Nanobody mutations against a HotDog ACOT-type domain-containing protein

Target sequence: MPEQWYEPQLISTHICKTKDVGTHGNLFGGVMLAWLDEAGAALAAQVADTGRVVTRHISDISFTAPSRPGQIIKIYGKVIQIGTTSVKIAIEARRHSVYNGTQKSICQCVMTFVRIDGDGEPVPIAPHVHNKIKKEK

Starting nanobody, numbered sequentially rather than by an antibody scheme: EVQLVESGGGLVQPGGSLRLSCAASGGTSDYYVSGWFRQAPGKEREFVAAILPRSGIAAYADSVKGRFTISADNSKNTAYLQMNSLKPEDTAVYYCAKLDYSYEFDWGQGTLVTVSS

The predicted pose of the binder on its target:
């Protein structure tokens, strides 16, 4: 019986700053991309038990709402697939209201990270990682 | 000290194409993100596209997906925006921005793109 209560994991929290926006106060999409990449890499490294991962691909990124200076941005991630050399992670940035705790999704993507060796070449995800993920329920 | 120089703007007919370039000069900087923004007269500056030059990962605003492609040439520290199937609503000043690993920005001066019959 699956009794797993499985939620996306909070990876990082940011405050949108004046320097992070253009002249009209909207969060710079490049800063968001950097936040998503760093959060995804951190989760992938933790799951794969290695510091040697690189971002290989980002698919289908959506910017669904703007963000302004002073707003709290929380980055959530969830492992959705372990491949031969890769970890696929669903990542979502949410705007968090300090006044009532509600959240609004502002950006979503799926990122793929690849395990590499010392020469930068892809190597297989360790077998124990596959067994670890299969047993999570 | 570091200057971003945009080029490739101009006048083009609807359905046409342009390729914008953004080169960094005046120093050696290792950029985490290169991006493009645009501002039409009387409107807010809006995100167009961004790329992580090292991984090649790119993201696009919904209004340009499928028509615009961002790329980077790391040997020249240059980002490109290929704009196809241009529409009058793409008329704007296009700005390059680059973010370094300390999360500090450099901005370009902008290049005008006009899409008109």
């Amino acid at each position: 019986m699956p009794e797993q209560w499985y939620e996306p994991q909070l990876i990082s929290t940011h405050i949108c700053k004046t320097k992070d926006v253009g002249t009209h106060g909207n969060l710079f999409g490049g800063v968001m991309l950097a936040w998503l990449d760093e959060a995804g890499a951190a989760l992938a490294a933790q799951v794969a038990d290695t510091g040697r991962v690189v971002t290989r691909h980002i698919s289908d990124i959506s910017f669904t709402a703007p963000s302004r200076p002073g707003q709290i941005i929380k980055i959530y991630g969830k492992v959705i697939q372990i491949g031969t050399t890769s970890v696929k992670i669903a990542i979502e940035a949410r705007r968090h209201s300090v006044y009532n705790g509600t959240q609004k999704s502002i950006c979503q993507c799926v990122m793929t990270f690849v395990r590499i060796d010392g020469d930068g070449e892809p190597v297989p995800i360790a077998p124990h990682v596959h067994n670890k993920i299969k047993k999570e329920k | 000290e570091v200057q971003l120089v945009e080029s490739g703007g101009g006048l083009v007919q609807p359905g046409g194409s342009l390729r914008l370039s953004c080169a960094a000069s005046g120093g050696t900087s290792d950029y985490y993100v290169s991006g493009w923004f645009r501002q039409a007269p009387g409107k807010e500056r809006e995100f167009v596209a961004a790329i992580l030059p090292r991984s090649g990962i790119a993201a696009y605003a919904d209004s340009v997906k499928g028509r615009f492609t961002i790329s980077a040439d790391n040997s020249k520290n240059t980002a490109y925006l290929q704009m196809n199937s241009l529409k009058p609503e793409d008329t704007a000043v296009y700005y390059c921005a680059k973010l370094d690993y300390s999360y500090e920005f450099d901005w370009g001066q902008g290049t005008l793109v006009t899409v008109s019959s």

All structures here are computer models, and every effect on binding is predicted from their interfaces rather than measured.

1. Y103N, in CDR3, is predicted to impair binding severely. The binder's Tyr103 lies against Ala34, Trp35 and Glu38 on a target helix and hydrogen bonds to Glu38. Asparagine is polar and much shorter, so it probably cannot cover that surface. No reliable binding pose emerges, and the starting nanobody remains the parent sequence.

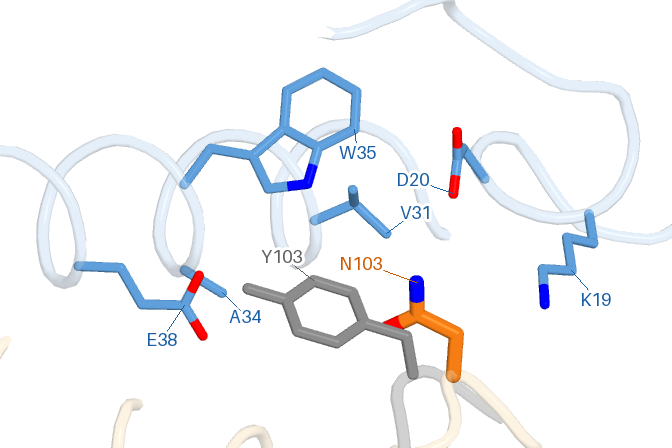
Y103N near target Ala34, Trp35 and Glu38, with the old side chain in gray, the new one in orange and target residues in blue. The close-ups each come from a single predicted structure, whose polar contacts are dashed; the description keeps to bonds found in a majority of the models.

2. With A97W/F105T, both in CDR3, computed binding goes up. Ala97 touches target Phe28, whereas Trp97 rests on target Gly30 and Val31. Glycine leaves backbone exposed, which can suit a broad, flat ring. Thr105 gives up the phenylalanine's contacts with Phe28 and Val31, and binder Tyr32 gains packing on target Asp37. The credit cannot be divided, and both mutations enter the parent sequence.

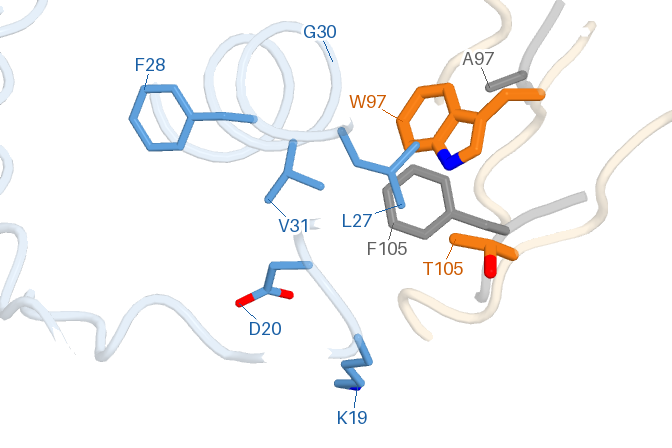
A97W/F105T near target Phe28, Gly30 and Val31.

3. Y103V comes out far behind in the prediction. Replacing the tyrosine that covers target Ala34, Trp35 and Glu38 again leaves no dependable pose. Valine is hydrophobic but short and branched close to the backbone, which suggests that hydrophobicity without reach is insufficient here.

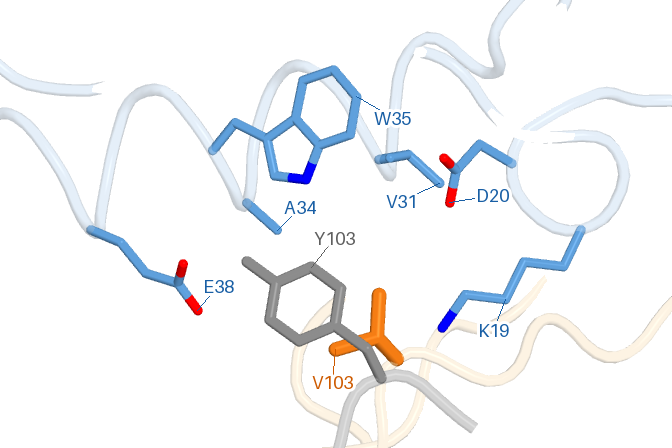
Y103V beside target Ala34, Trp35 and Glu38.

4. A59L/L99D makes a much poorer predicted binder. Ala59 in CDR2 sits against target Leu33 and Ile61, while Leu99 in CDR3 only grazes target Ala34. Leucine may crowd the first site, and aspartate may bring charge into nonpolar surroundings at the second. The model cannot place this design confidently, so either could be responsible.

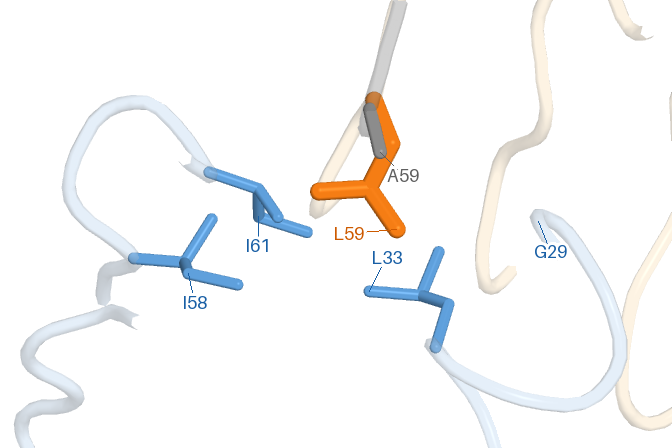
A59L laid onto the earlier design's pose, near target Leu33 and Ile61.

5. Computed binding goes down with I51F/S55L, both in CDR2. Binder position 51 has no consistent target contact with either residue, and Leu55 touches target Thr55 just as serine does. The nanobody shifts, gaining contacts with target Phe28, Ile58 and Ile61. However, binder Tyr32 loses its hydrogen bond to the Ala34 backbone and its packing on Asp37, and binder Val33 leaves Gly30. The added bulk may act indirectly, by reshaping the loop.

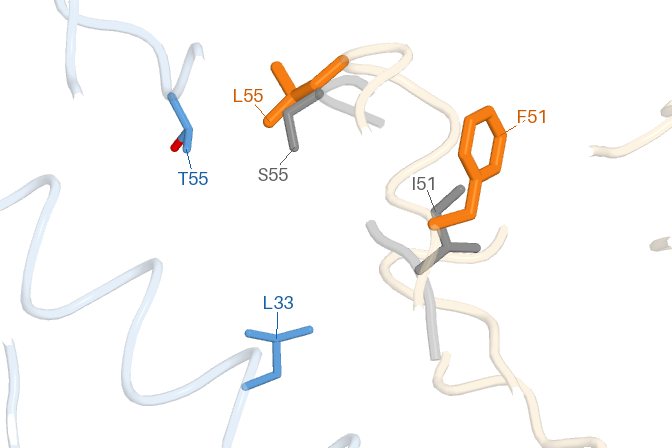
I51F/S55L with target Leu33 and Thr55.

6. Y32L/I57V is predicted to impair binding. Tyr32 in CDR1 packs against target Ala34, Asp37 and Glu38, with hydrogen bonds to Asp37 and the helix backbone. Leucine has no hydroxyl and keeps none of these contacts. In CDR2, Val57 retains isoleucine's contacts with target Thr55, His57 and Ile58 and adds Arg56 as the pose moves. Losing the tyrosine looks the likelier cost, though this pair alone cannot establish that.

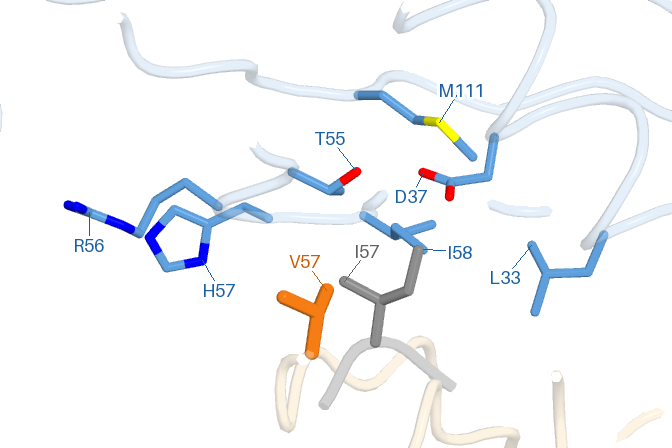
I57V beside target Thr55, Arg56, His57 and Ile58.

7. A59P comes out behind in the prediction. Proline still touches target Leu33 and Ile61, but the nanobody repositions. Binder Val33 loses target Gly30 and framework Lys65 loses its hydrogen bond to the target Ile61 backbone, while framework Trp107 picks up target Gly22. Proline's restricted backbone may distort this end of CDR2.

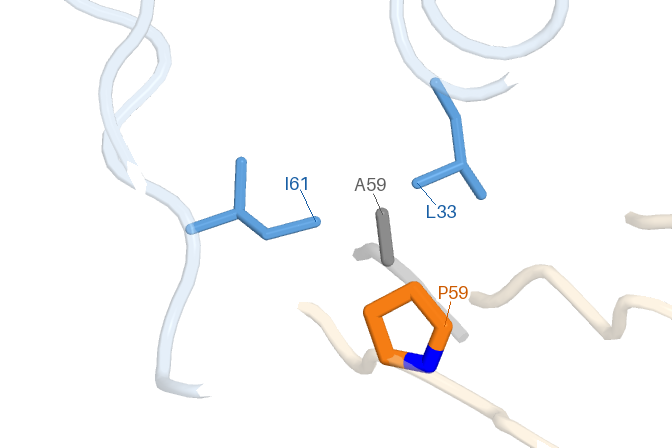
A59P next to target Leu33 and Ile61.

8. Y32W/S55G sends computed binding sharply down. Trp32 still reaches target Ala34 and Glu38 and hydrogen bonds to Asp37, but lacks tyrosine's bonds to the helix backbone. Binder Gly55 loses contact with target Thr55 and may loosen CDR2. The pose shifts and binder Lys65's hydrogen bond disappears too, so the loss cannot be assigned to one mutation.

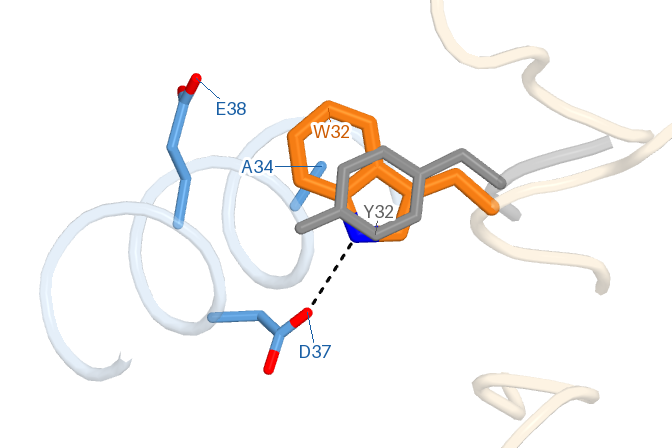
Y32W with target Ala34, Asp37 and Glu38.

9. Y32F/S55D/L99S is a far poorer predicted binder, and no convincing pose is found. Phe32 keeps the ring but lacks the hydroxyl that can bond to target Asp37. Asp55 puts a charge where serine meets target Thr55, and Ser99 removes a hydrophobic side chain near target Ala34. Any of the three could contribute.

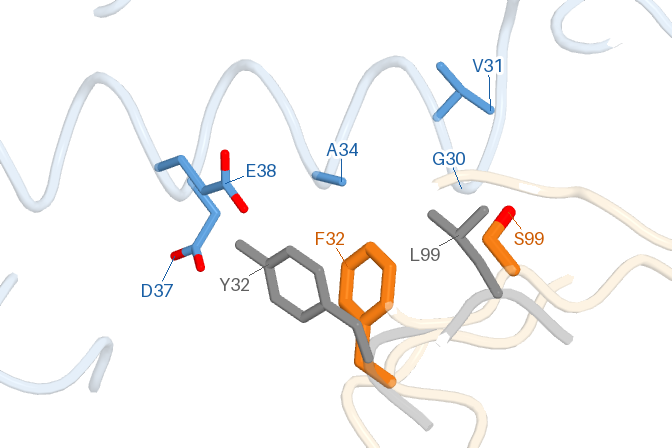
Y32F/L99S near target Val31, Ala34, Asp37 and Glu38.

10. I51P is predicted to impair binding greatly. Binder Ile51 makes no lasting contact with the target, so lost contacts do not explain why the pose becomes unreliable. This position usually packs into the nanobody itself, and proline may disrupt the strand supporting CDR2.

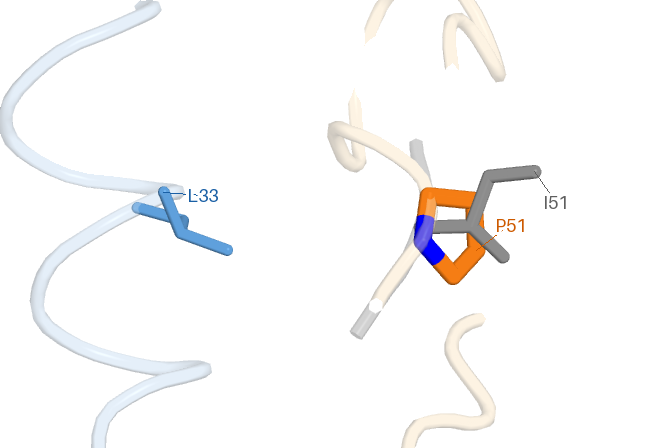
I51P with target Leu33.

11. I57V on its own comes out ahead in the prediction and joins the parent sequence. One carbon smaller, valine lies along target Thr55, Arg56, His57 and Ile58, perhaps letting CDR2 settle better against that strand. In the shifted pose, binder Val33 gains target Leu33, and framework Phe37 and Arg45 engage target His24. The bonds from binder Tyr32 to the Ala34 backbone and from Lys65 to Ile61 are lost, as is binder Leu52's packing on Asp37. This result points to Y32L as the liability in design 6.

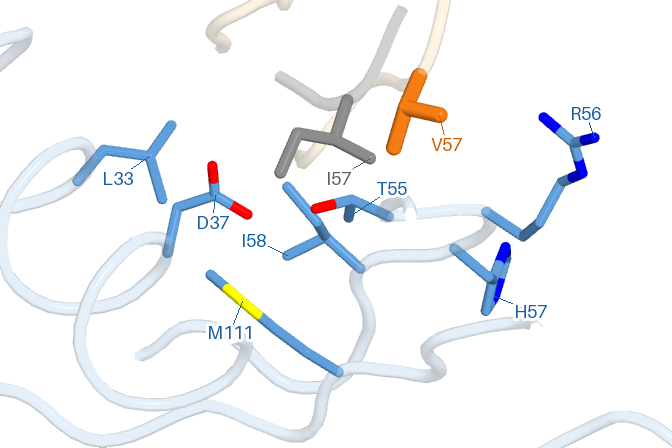
I57V against target Thr55, Arg56, His57 and Ile58.

12. For V33A/A58Y/Y103W, computed binding drops steeply. Shrinking Val33 in CDR1 removes its packing on target Gly30, Leu33 and Ala34. Tyr58 in CDR2 merely brushes target Ile58, as alanine does. Trp103 keeps only target Ala34, losing Trp35, Glu38 and a backbone hydrogen bond to Lys19. Two holds on the same helix weaken together, which plausibly explains the drop.

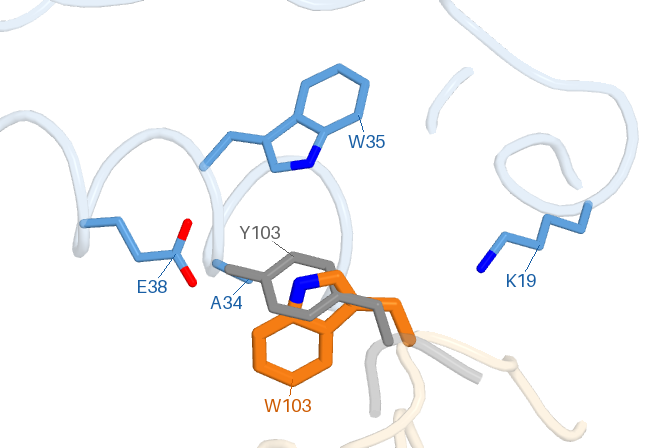
Y103W near target Lys19, Ala34, Trp35 and Glu38.

13. Y32R/W97A/T105Y falls well behind in the prediction. Arg32 trades the hydrogen bond to target Asp37 for a salt bridge with Glu38. Ala97 returns to target Phe28, giving up tryptophan's cover of Gly29 and Gly30. Tyr105 contacts target Lys19, Asp20, Phe28 and Val31, where threonine only skims Val31, but the binder's Phe37 and Arg45 let go of His24. The new contacts apparently do not compensate for those lost.

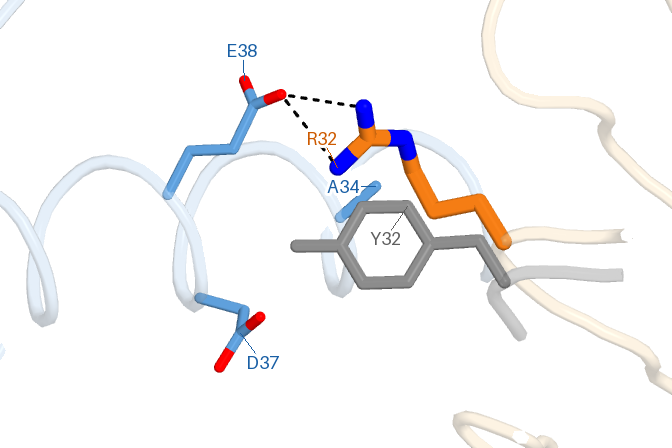
Y32R beside target Ala34, Asp37 and Glu38.

14. A59E/Y103V is a much weaker predicted binder, with no trustworthy pose. Glutamate brings bulk and charge to where binder Ala59 meets the hydrophobic target residues Ile58 and Ile61. Y103V was already heavily penalized alone, so this design says little about Glu59 itself.

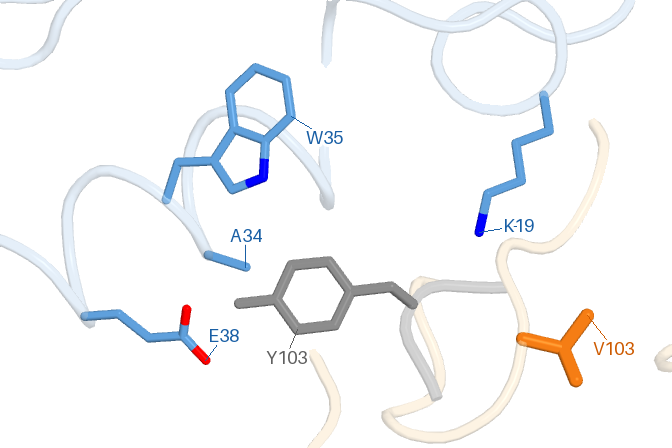
Y103V laid onto the earlier design's pose, near target Lys19, Ala34, Trp35 and Glu38.

15. With L52P in CDR2, computed binding goes down by a wide margin and the model finds no settled pose. Binder Leu52 only lightly touches target Leu33, Asp37, Thr55 and Ile58. Such slight contacts hardly explain the loss. More likely, a proline directly before binder Pro53 forces an unsuitable loop shape.

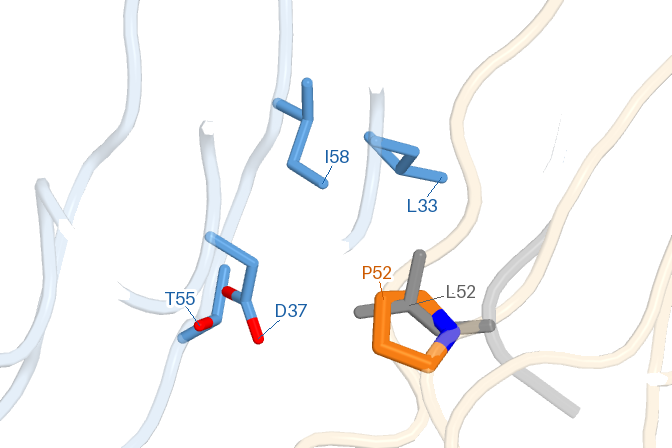
L52P with target Leu33, Asp37, Thr55 and Ile58.

16. V33I/P53V/Y103L is predicted to improve binding, and all three pass into the parent sequence. Ile33 keeps target Leu33 and Ala34 but leaves Gly30, and binder position 53 stays off the target. Leu103 retains the backbone hydrogen bond to target Lys19 while losing tyrosine's contacts with Ala34, Trp35 and Glu38. Binder Leu52 gains target Ile58 and Trp107 gains Gly29, although Tyr32 loses packing on Asp37. The contacts do not clearly explain the gain, and no mutation is isolated. They do show that Tyr103 is replaceable in this context, perhaps because leucine supports CDR3 better than asparagine or valine.

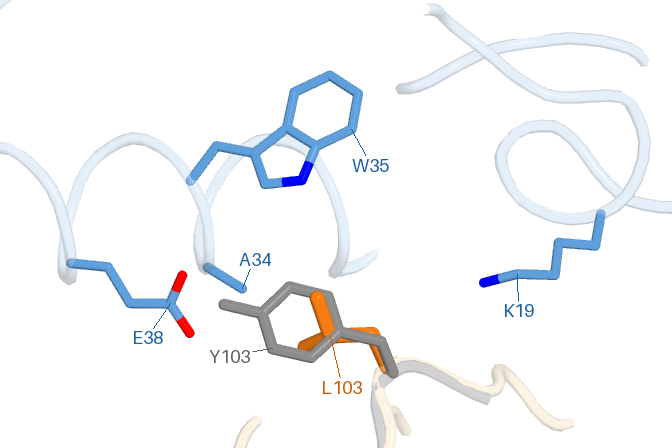
Y103L near target Lys19, Ala34, Trp35 and Glu38.

17. L52P, now on the updated parent sequence, is predicted to impair binding heavily. Binder Leu52 here rests on target Thr55 and Ile58, and proline again yields no credible pose. With valine at binder position 53, two consecutive prolines cannot be the whole explanation. The loop probably needs leucine's side chain or its freer backbone.

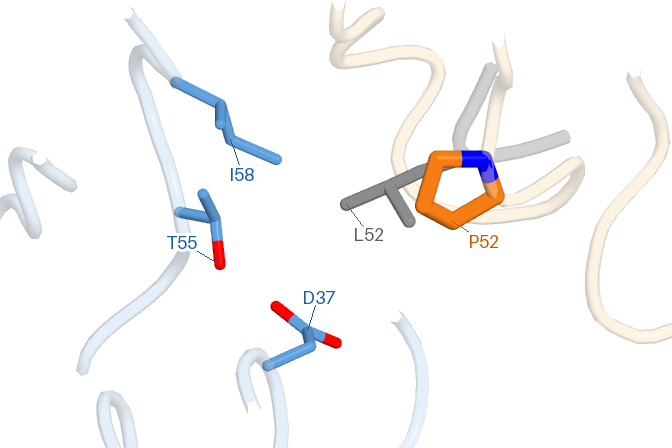
L52P beside target Asp37, Thr55 and Ile58.

18. Y32L/V57E/T105K comes out far behind in the prediction, without a reliable pose. Leu32 cannot make tyrosine's hydrogen bond to target Asp37. Glu57 replaces a compact hydrophobic contact along target Thr55 to Ile58 with a long, charged side chain, and Lys105 adds charge near target Val31. Each is a plausible cost, but their shares are unknown.

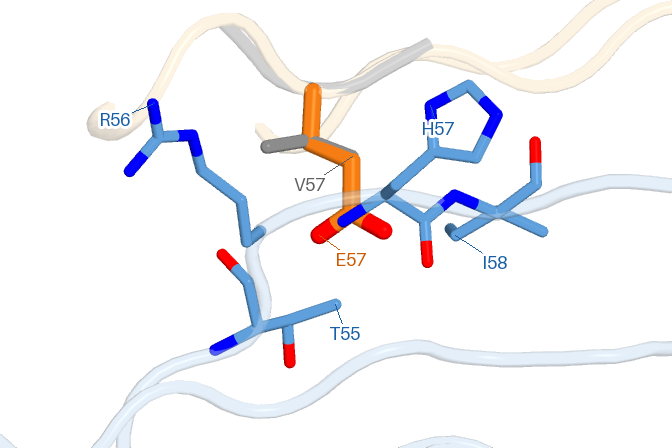
V57E laid onto the earlier design's pose, along target Thr55, Arg56, His57 and Ile58.

The best overall is design 16, carrying V33I/P53V/I57V/A97W/Y103L/F105T. It is a far better predicted binder than the starting nanobody, and its interface is modelled with confidence.

Final sequence: EVQLVESGGGLVQPGGSLRLSCAASGGTSDYYISGWFRQAPGKEREFVAAILVRSGVAAYADSVKGRFTISADNSKNTAYLQMNSLKPEDTAVYYCWKLDYSLETDWGQGTLVTVSS

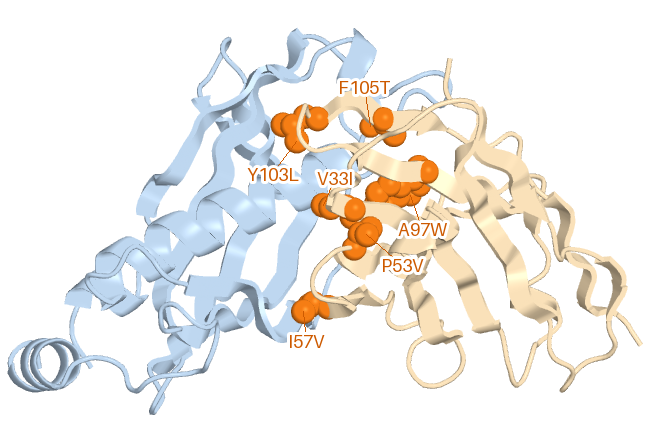
The whole final complex, with the target in pale blue, the binder in pale orange and side chains that differ from the start as orange spheres.

For this target, the predictions favor mostly hydrophobic packing with a few well-placed polar contacts. On the helix, they favor binder Tyr32, whose hydroxyl can reach target Asp37, beside a branched hydrophobic residue at binder position 33 against Leu33 and Ala34. Along the target's Thr55 to Ile61 stretch, they favor binder Leu52, a compact Val57 and a small Ala59. Binder Trp97, introduced together with Thr105, and Leu99 cover the target's Gly29 to Val31 patch.

The framework also carries part of the modelled interface. Binder Phe37, Arg45, Tyr95 and Trp107 gather around target His24, and Phe47 meets target Ile61 and Phe63, though none of these binder residues was mutated. Target Lys19 makes a hydrogen bond with the backbone of binder Leu103 and a salt bridge with binder Glu104.

The predictions disfavor proline at binder positions 51, 52 and 59, and asparagine or valine at 103, where tyrosine or leucine can serve. Every design that replaces Tyr32 or introduces a charged side chain also falls behind, but each carries other mutations, so those cautions are less certain.